User: What is the starting design, and how does it sit?

Advisor: It is an antibody Fv against a DUF1330 domain-containing protein from Kibdelosporangium. Structures and binding effects here are predictions, not measurements, and may be mistaken.

Target: MSAYLLVEAKVRDESAVPAYNVLAARSIAQYDGRYLVRGASAEAENGEPLPSDQVVGVIEFPSMARLKQWHRSPEYAEAMAVRDRAVDVRLLFVDGNV

Starting design: VH: EVQLQQSGAEIVRSGASVKLSCAASGFTSNKILIHWVKQRPEQGLEWIGWILIDQGVTAYAPKFQGKATMTADTSSNTAYLQLSRLTSEDTAVYFCNGLDLTSPKLDETYWGQGTTLTVSS VL: DVLMTQTPLSLPVSLGDQASISCRSSQSLVFSNGYTALEWYLQKPGQSPKLLIYKVSERASGVPDRFSGSGSGTDFTLKISRVEAEDLGVYYCFQHFGTSWTFGGGTKLEIK

Folding the sequences together gives this model.
């Protein structure tokens, strides 16, 4: 059963973003993750609108177990070390519907 | 004190290769991003690429693909720029610029003093 | 490649004058979240470049308030409200949109 990493992100420092993206993408690929959506704008149908400077990502992993392996991986830790400089981010882990 | 110390001036024959260095010291983390910038005489600045020292990951400007190779030594915290098949077009001052990708200060960057490369025929 | 066109190439001024330097990019430098990847640098003779302005209009630490940046999309301007002797040198705009980063051709600010 697939699991999904939902990303809400806002650029903090674009000069750091390319390095962060390379490290993050490398780590995701090593754990069989696949980008379904890369940094897209989203519209709120109701409730509080998303900030105009915020983008959304969706990454599919083969399972919640594999997604969590990625999240605690040494490979993602290298990306996480530069993440706060590059972006303000919220990550949500969503188990796929059975 | 944060410093980027670049290697000394080089005079190299056309057709040869050269390796320039940029040694980082005084940074509080190991996530140091080094940019290389070329400045030909009486011309502007050209971005060559960046390298993240501890991971060795790179990106190059398309013009420098195949001309430039960036490497790093994590134990000495030093970035290298190798230029191959040198021509007179490679005669320039080469600068390195560094920033700590863990720092919250968005304007904090450091420049090396530049290395003059002269390509002789 | 994003091309950066700077004008003028040379800007002679008297001390105390206002100076204005223009930079135009061949495509928008604005990311989908509104971030604009445009910086200004000053290189004094015999020195390395120094960051003046980042994110179009933010002054770097220690940069005097007589320097101001403005613009959006593809058109950007650096202004110096009253030129001082230490402001002389070559000014570069720089874009870091995506993976292809480029400098403008430079504007030499000099005393006439």
């Amino acid at each position: 059963m697939s699991a999904y990493l939902l990303v809400e992100a806002k650029v903090r420092d674009e000069s750091a973003v390319p390095a962060y993206n390379v490290l993050a993408a490398r780590s995701i690929a090593q754990y069989d993750g696949r980008y379904l959506v890369r940094g897209a704008s989203a519209e709120a149908e109701n409730g509080e609108p998303l900030p105009s400077d915020q983008v959304v990502g969706v990454i599919e992993f083969p399972s919640m177990a594999r997604l969590k392996q990625w999240h605690r991986s040494p490979e993602y830790a290298e990306a996480m070390a530069v993440r706060d400089r590059a972006v303000d981010v919220r990550l949500l882990f969503v188990d796929g519907n059975v | 004190e944060v410093q980027l110390q670049q290697s000394g001036a080089e005079i190299v024959r056309s057709g040869a290769s050269v390796k320039l260095s940029c040694a980082a010291s005084g940074f509080t983390s190991n996530k140091i991003l080094i940019h290389w910038v070329k400045q030909r005489p009486e011309q502007g600045l050209e971005w060559i690429g960046w390298i993240l020292i501890d991971q060795g990951v790179t990106a190059y400007a398309p013009k420098f693909q195949g001309k430039a190779t960036m490497t790093a030594d994590t134990s000495s915290n030093t970035a290298y720029l190798q230029l191959s098949r040198l021509t007179s077009e490679d005669t320039a001052v080469y600068f390195c610029n560094g920033l700590d990708l863990t720092s919250p200060k968005l304007d904090e960057t450091y420049w090396g003093q530049g290395t003059t490369l002269t390509v002789s025929s | 490649d994003v091309l950066m066109t700077q004008t003028p190439l040379s800007l002679p001024v008297s001390l105390g004058d206002q100076a204005s330097i223009s930079c135009r990019s061949s495509q928008s430098l604005v990311f989908s979240n509104g971030y604009t990847a445009l910086e200004w640098y000053l290189q004094k003779p015999g020195q390395s470049p120094k960051l003046l302005i980042y994110k179009v209009s933010e002054r770097a630490s220690g940069v005097p308030d007589r320097f101001s940046g403005s613009g959006s999309g593809t058109d950007f301007t650096l202004k110096i409200s009253r030129v001082e002797a230490e402001d002389l040198g070559v000014y570069y705009c720089f874009q870091h949109f995506g993976t292809s980063w480029t400098f403008g051709g430079g504007t030499k600010l000099e005393i006439k």

Numbering is sequential along each chain, and residues without a VH or VL label are the target's. CDR-H2 covers the helical patch from Pro18 to Leu23, while CDR-H1 meets Glu78, Ala81 and Val82. The CDR-H3 backbone hydrogen-bonds to Arg85, and VL lies over Val11 to Ser15.

User: VH Pro104 has no steady contact, VH Leu106 touches Asp13, and VL Asn33 touches Val11 and Asp53. Does a design with VH Pro104Arg, VH Leu106Glu and VL Asn33Ser at least match the start?

Advisor: Yes, it is predicted to surpass it, becoming the incumbent. VH Arg104 forms salt bridges with Asp84 and Asp88, VH Glu106 rests against Arg12, and VL Ser33 hydrogen-bonds to Glu14. VH Leu101 also gains a backbone bond with Arg85. Better polar pairing probably helps, though the changes share the credit.

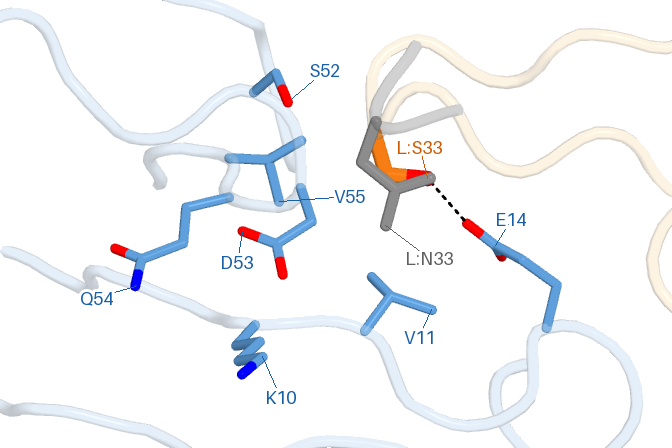
VL Asn33Ser near Val11, Glu14 and Asp53, with the old side chain gray, the new orange and target residues blue. Dashes in these pictures mark polar contacts in a single prediction; the text goes by what most predictions agree on, which may be fewer bonds.

User: VH Leu101 contacts Ala16, Val82 and Arg85, VH Asp107 grazes Arg85, and VL Ser33 bonds to Glu14. Do VH Leu101Ser, VH Asp107Gln and VL Ser33Val gain binding?

Advisor: No, predicted binding falls sharply, with no reliable pose. Losing leucine's nonpolar bulk and the VL serine's hydroxyl could both matter.

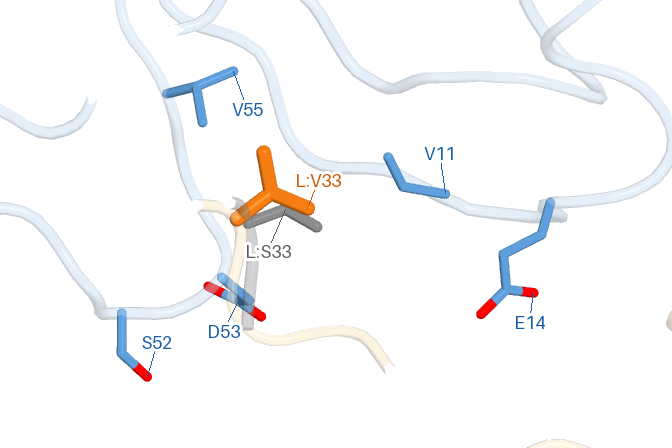
VL Ser33Val near Val11 and Glu14.

User: VH Glu106 meets Arg12 and Arg85, and VL Trp101 touches Ser15. Is VH Glu106Leu with VL Trp101Tyr better, worse or a tie?

Advisor: Worse, as modelled. The leucine returns to Asp13, the tyrosine only brushes Pro18, and VH Leu101 loses Arg85. A looser hold on that arginine may contribute.

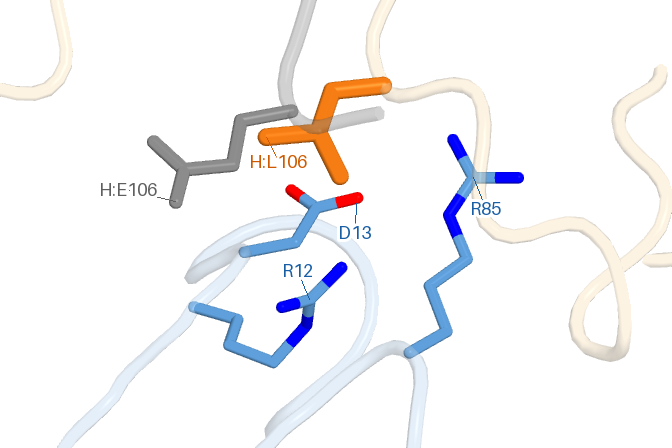
VH Glu106Leu near Arg12, Asp13 and Arg85.

User: VH Leu33 grazes Ser15 and Ala19, and VH Leu99 touches Arg85. Would VH Leu33Phe with VH Leu99Val bind better or worse than the incumbent?

Advisor: Worse, by prediction. The valine keeps Arg85 and the phenylalanine reaches Ala19, but VH Trp50 loses Ala19. The new ring may simply displace its neighbor.

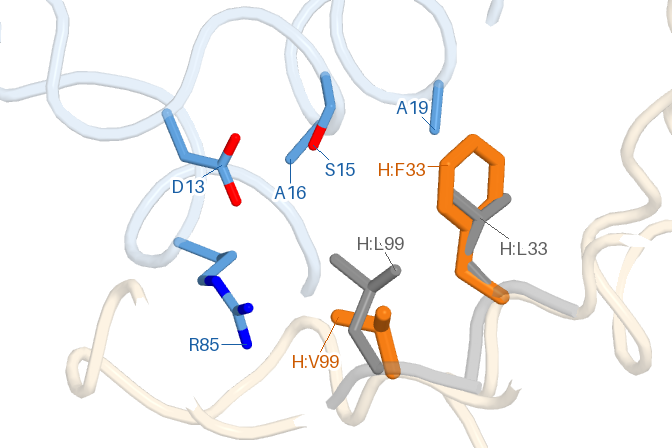
VH Leu33Phe and VH Leu99Val near Ala19 and Arg85.

User: VH Lys31 pairs with Glu78, VH Leu101 sits against Val82 and Arg85, and VL Tyr35 covers Asp13 and Glu14. Would VH Lys31Phe, VH Leu101Ile and VL Tyr35Asp raise or lower binding?

Advisor: Lower it greatly, the prediction says, and placement becomes uncertain. Putting aspartate beside acidic target residues is one plausible cause.

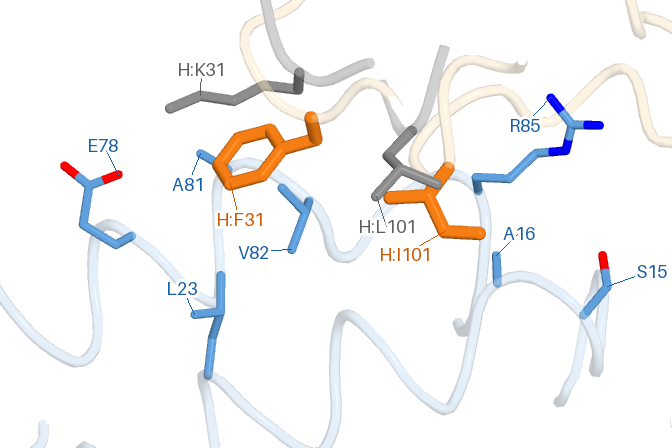
VH Leu101Ile and VH Lys31Phe near Glu78, Val82 and Arg85, laid onto the earlier design's pose.

User: VH Leu99, VH Asp100 and VH Glu106 all contact Arg85, the last also Arg12. Do VH Leu99Phe, VH Asp100Asn and VH Glu106Arg at least equal the incumbent?

Advisor: Yes, they about match it in predicted binding, so the incumbent stays. All keep Arg85, and VH Arg106 bonds to Arg12's backbone, while VH Leu101 loses its backbone bond. Gains and losses may cancel.

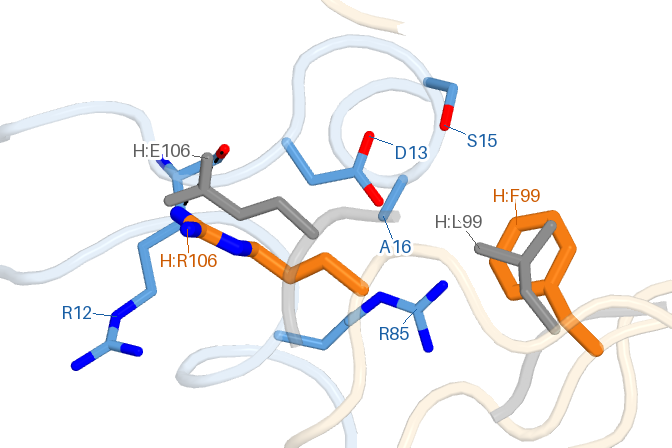
VH Glu106Arg and VH Leu99Phe near Arg12, Asp13 and Arg85.

User: VH Val57 touches Val22, and VH Asp100 bonds to Arg85 through its backbone. Is VH Val57Tyr with VH Asp100Ile a gain?

Advisor: No, a large predicted loss. The tyrosine spans Val22, Leu23 and Arg26 and the isoleucine keeps the backbone bond, but VH Leu101 loses Arg85. Either bulky replacement might shift CDR-H3.

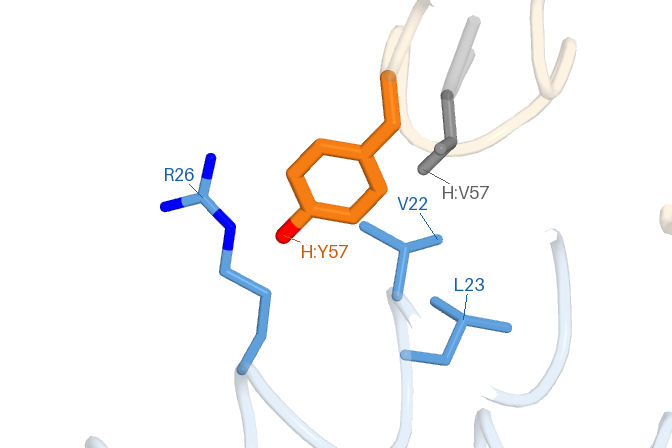
VH Val57Tyr near Val22, Leu23 and Arg26.

User: VH Thr102 skims Ala81 and Asp84, and VL Ser33 meets Val11 and Glu14. How would you tag VH Thr102Tyr with VL Ser33Asp: better, worse or tie?

Advisor: Much worse in the prediction, with no dependable pose. The aspartate may repel Glu14, or the tyrosine may crowd the loop.

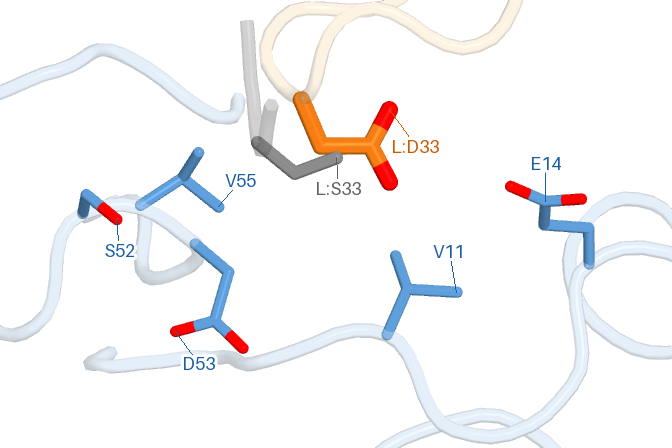
VL Ser33Asp near Glu14 and Asp53.

User: VH Leu101 touches Ala16, Val82 and Arg85, and VL Phe31 lies against Glu14. Would VH Leu101Phe with VL Phe31Arg bind better or worse?

Advisor: Far worse, as computed, although the arginine forms a salt bridge with Glu14 and the new ring adds Ala19. The VH Leu101 backbone bond with Arg85 is gone, suggesting the ring seats the loop differently.

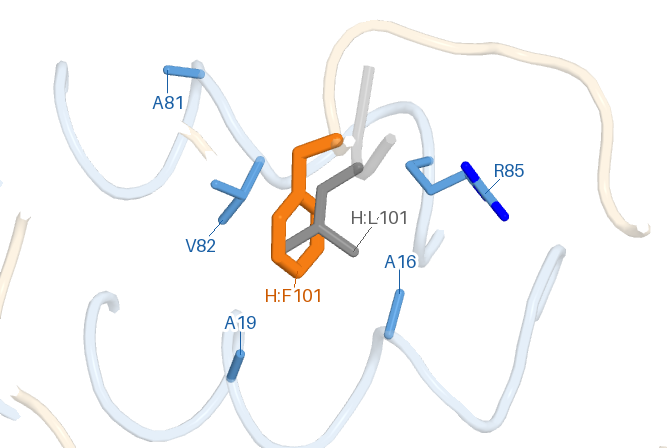
VH Leu101Phe near Ala16, Ala19, Val82 and Arg85.

User: VH Glu106 contacts Arg12 and Arg85, which VH Asp107 just brushes. Should VH Glu106Arg with VH Asp107Tyr raise or lower binding?

Advisor: Lower it steeply, by prediction. The tyrosine bonds to Arg12 and Asp13, but VH Arg106 faces Arg12's like charge, and both it and VH Leu101 lose Arg85. That arginine appeared in a tie earlier, so context probably matters.

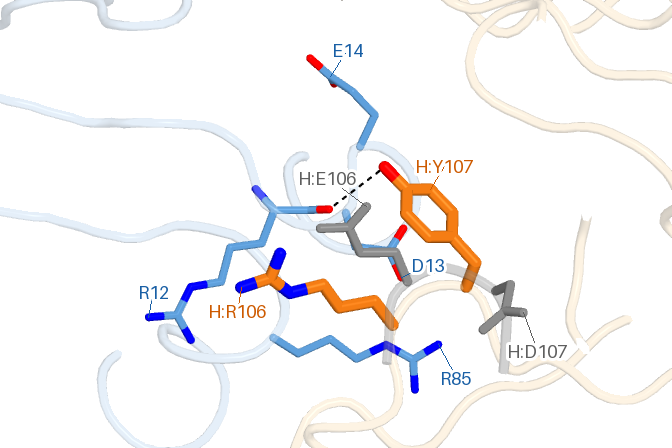
VH Glu106Arg and VH Asp107Tyr near Arg12, Asp13 and Arg85.

User: VH Lys31 pairs with Glu78 and touches Ala81 and Val82, while VL Ser32 bonds to Gly39's backbone. Does VH Lys31His with VL Ser32Glu reach the incumbent's level?

Advisor: Yes, it is predicted to exceed it, and both changes carry forward. The histidine keeps Ala81 and Val82 without the salt bridge, which seems dispensable. The longer glutamate hydrogen-bonds to Ser41, possibly a better anchor.

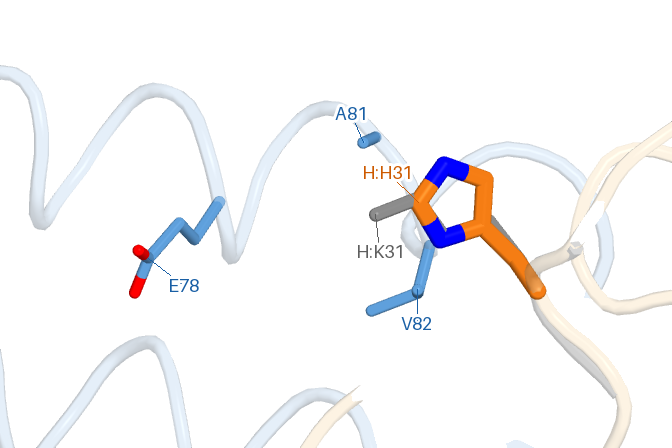
VH Lys31His near Glu78, Ala81 and Val82.

User: VH Arg104 pairs with Asp84 and lies against Arg12, while VH Thr109 grazes Arg85. Does VH Arg104Gln with VH Thr109Glu gain binding?

Advisor: No, it loses heavily in the model. The glutamine bonds to Arg12 but cannot replace the Asp84 salt bridge, and the glutamate finds no steady partner. Positive charge here probably matters.

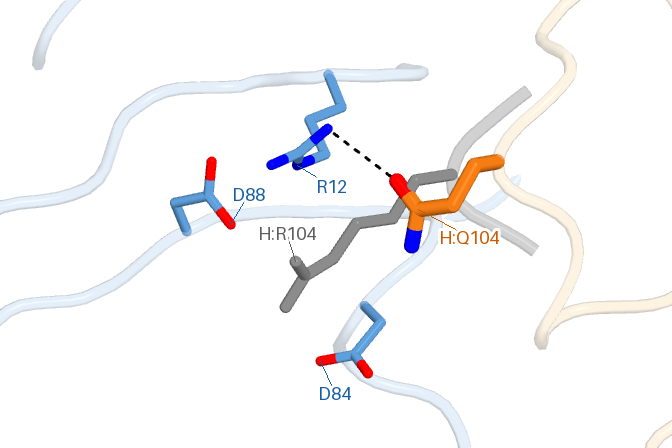
VH Arg104Gln near Arg12, Asp84 and Asp88.

User: VH Thr102 lightly touches Ala81 and Asp84, and VL Phe31 rests on Glu14. Better, worse or tie for VH Thr102Ile with VL Phe31Trp?

Advisor: Far worse, as predicted, with no trustworthy pose. Both side chains grow, so crowding is possible, but no contacts confirm it.

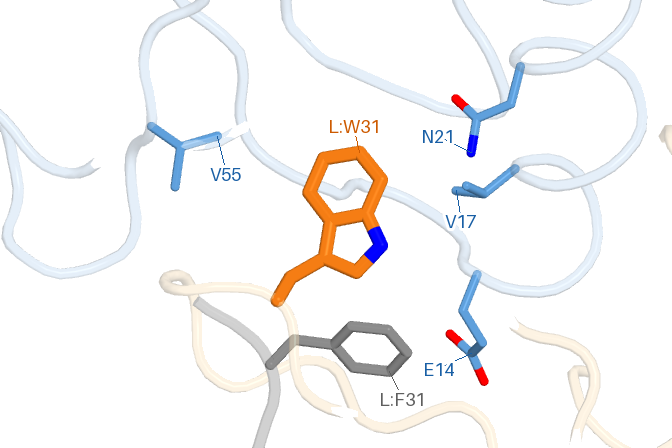
VL Phe31Trp near Glu14, Val17 and Val55.

User: VH Leu101 meets Ala16, Val82 and Arg85, and VH Ser103 skims Asp84 and Arg85. Would VH Leu101Ala with VH Ser103Tyr bind better or worse?

Advisor: Much worse, the model says, and its placement is unreliable. Alanine may leave a nonpolar gap, while tyrosine may not fit.

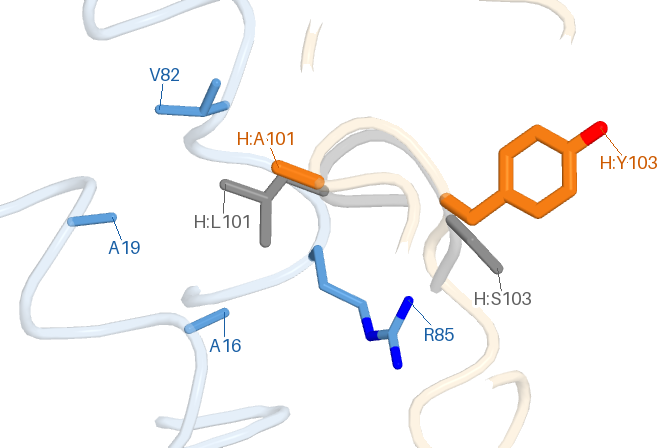
VH Leu101Ala and VH Ser103Tyr near Ala16, Val82 and Arg85.

User: VH Asp100 grazes Arg85, VH Leu101 bonds to it, and VL Tyr35 covers Asp13 and Glu14. Would VH Asp100Glu, VH Leu101Phe and VL Tyr35Phe raise or lower binding?

Advisor: Lower it markedly, by prediction. No convincing pose emerges, so contacts cannot explain the loss.

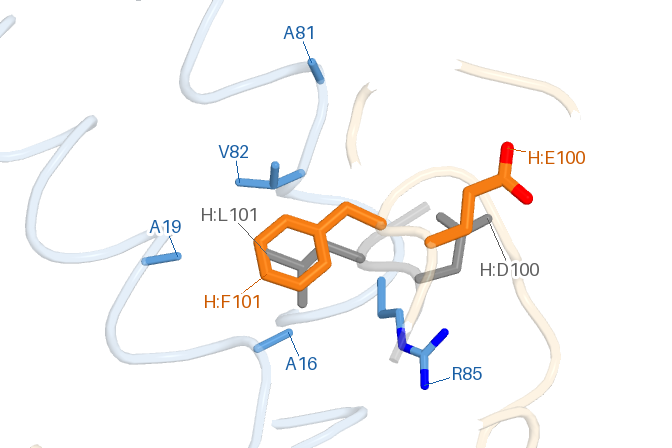
VH Leu101Phe and VH Asp100Glu near Val82 and Arg85.

User: VH Leu101 holds Ala16, Val82 and Arg85, and VH Thr102 brushes Ala81 and Asp84. Is VH Leu101Phe with VH Thr102Ala at least as good as the incumbent?

Advisor: No, it is predicted to fall short. The alanine has no steady contact, and the ring again adds Ala19 while the backbone bond with Arg85 disappears. Leucine's shape seems to fit better.

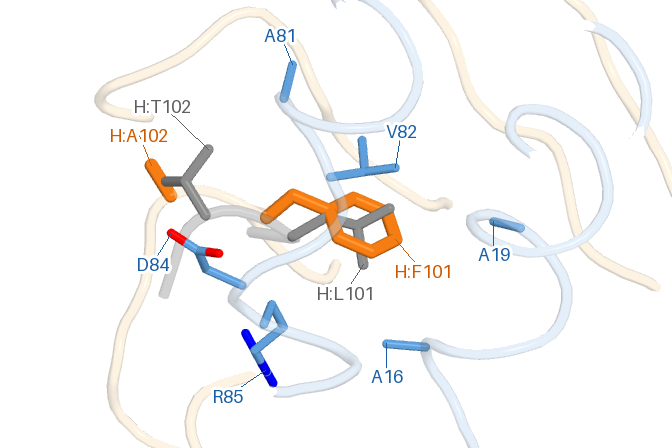
VH Leu101Phe and VH Thr102Ala near Ala19, Val82, Asp84 and Arg85.

User: VH Asp54 has no steady contact, and VH Val57 touches Val22. Is VH Asp54Ser with VH Val57Ile a gain?

Advisor: Yes, a predicted gain, making it the incumbent. The isoleucine covers Ala19, Val22 and Leu23, a modest extension that suits this nonpolar patch. The serine makes no lasting contact but removes a charge that started near Glu78, so either change could help.

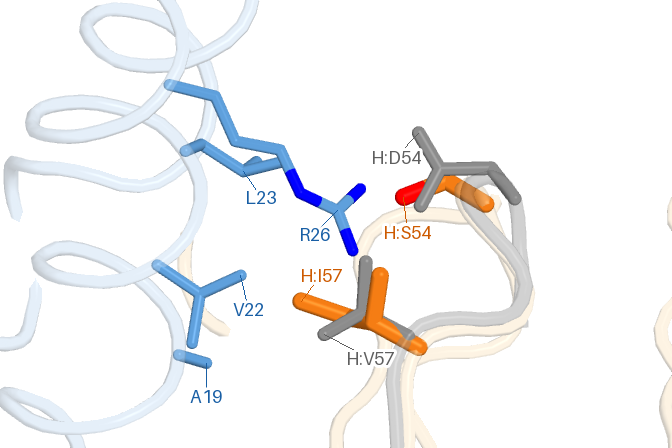
VH Val57Ile and VH Asp54Ser near Ala19, Val22 and Leu23.

User: Which design is best overall?

Advisor: That one, predicted to bind far better than the start, with a confidently modelled interface. It carries VH Lys31His, Asp54Ser, Val57Ile, Pro104Arg and Leu106Glu, plus VL Ser32Glu and Asn33Ser.

Final design: VH: EVQLQQSGAEIVRSGASVKLSCAASGFTSNHILIHWVKQRPEQGLEWIGWILISQGITAYAPKFQGKATMTADTSSNTAYLQLSRLTSEDTAVYFCNGLDLTSRKEDETYWGQGTTLTVSS VL: DVLMTQTPLSLPVSLGDQASISCRSSQSLVFESGYTALEWYLQKPGQSPKLLIYKVSERASGVPDRFSGSGSGTDFTLKISRVEAEDLGVYYCFQHFGTSWTFGGGTKLEIK

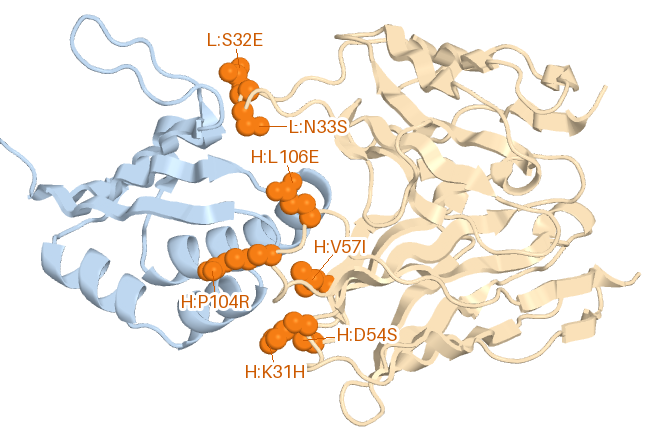
The whole final complex, target pale blue and binder pale orange, with side chains that differ from the start as orange spheres.

User: What does this target want from a binder?

Advisor: The predictions favor a CDR-H3 wrapped around Arg85, with VH Leu101 against Val82, positive VH Arg104 at Asp84, and VH Glu106 beside Arg12. They favor nonpolar VH Trp50 and VH Ile57 over Pro18 to Leu23, and VH His31 against Ala81 and Val82. Around Glu14, they favor a small hydrogen-bond donor, VL Ser33, between aromatic VL Phe31 and VL Tyr35, with VL Glu32 reaching Ser41.

They disfavor replacing VH Leu101, enlarging VH Thr102, and putting aspartate at VL 33 or 35, though none of these changes appears alone. Extra contacts seem a poor trade when they loosen the loop's hold on Arg85.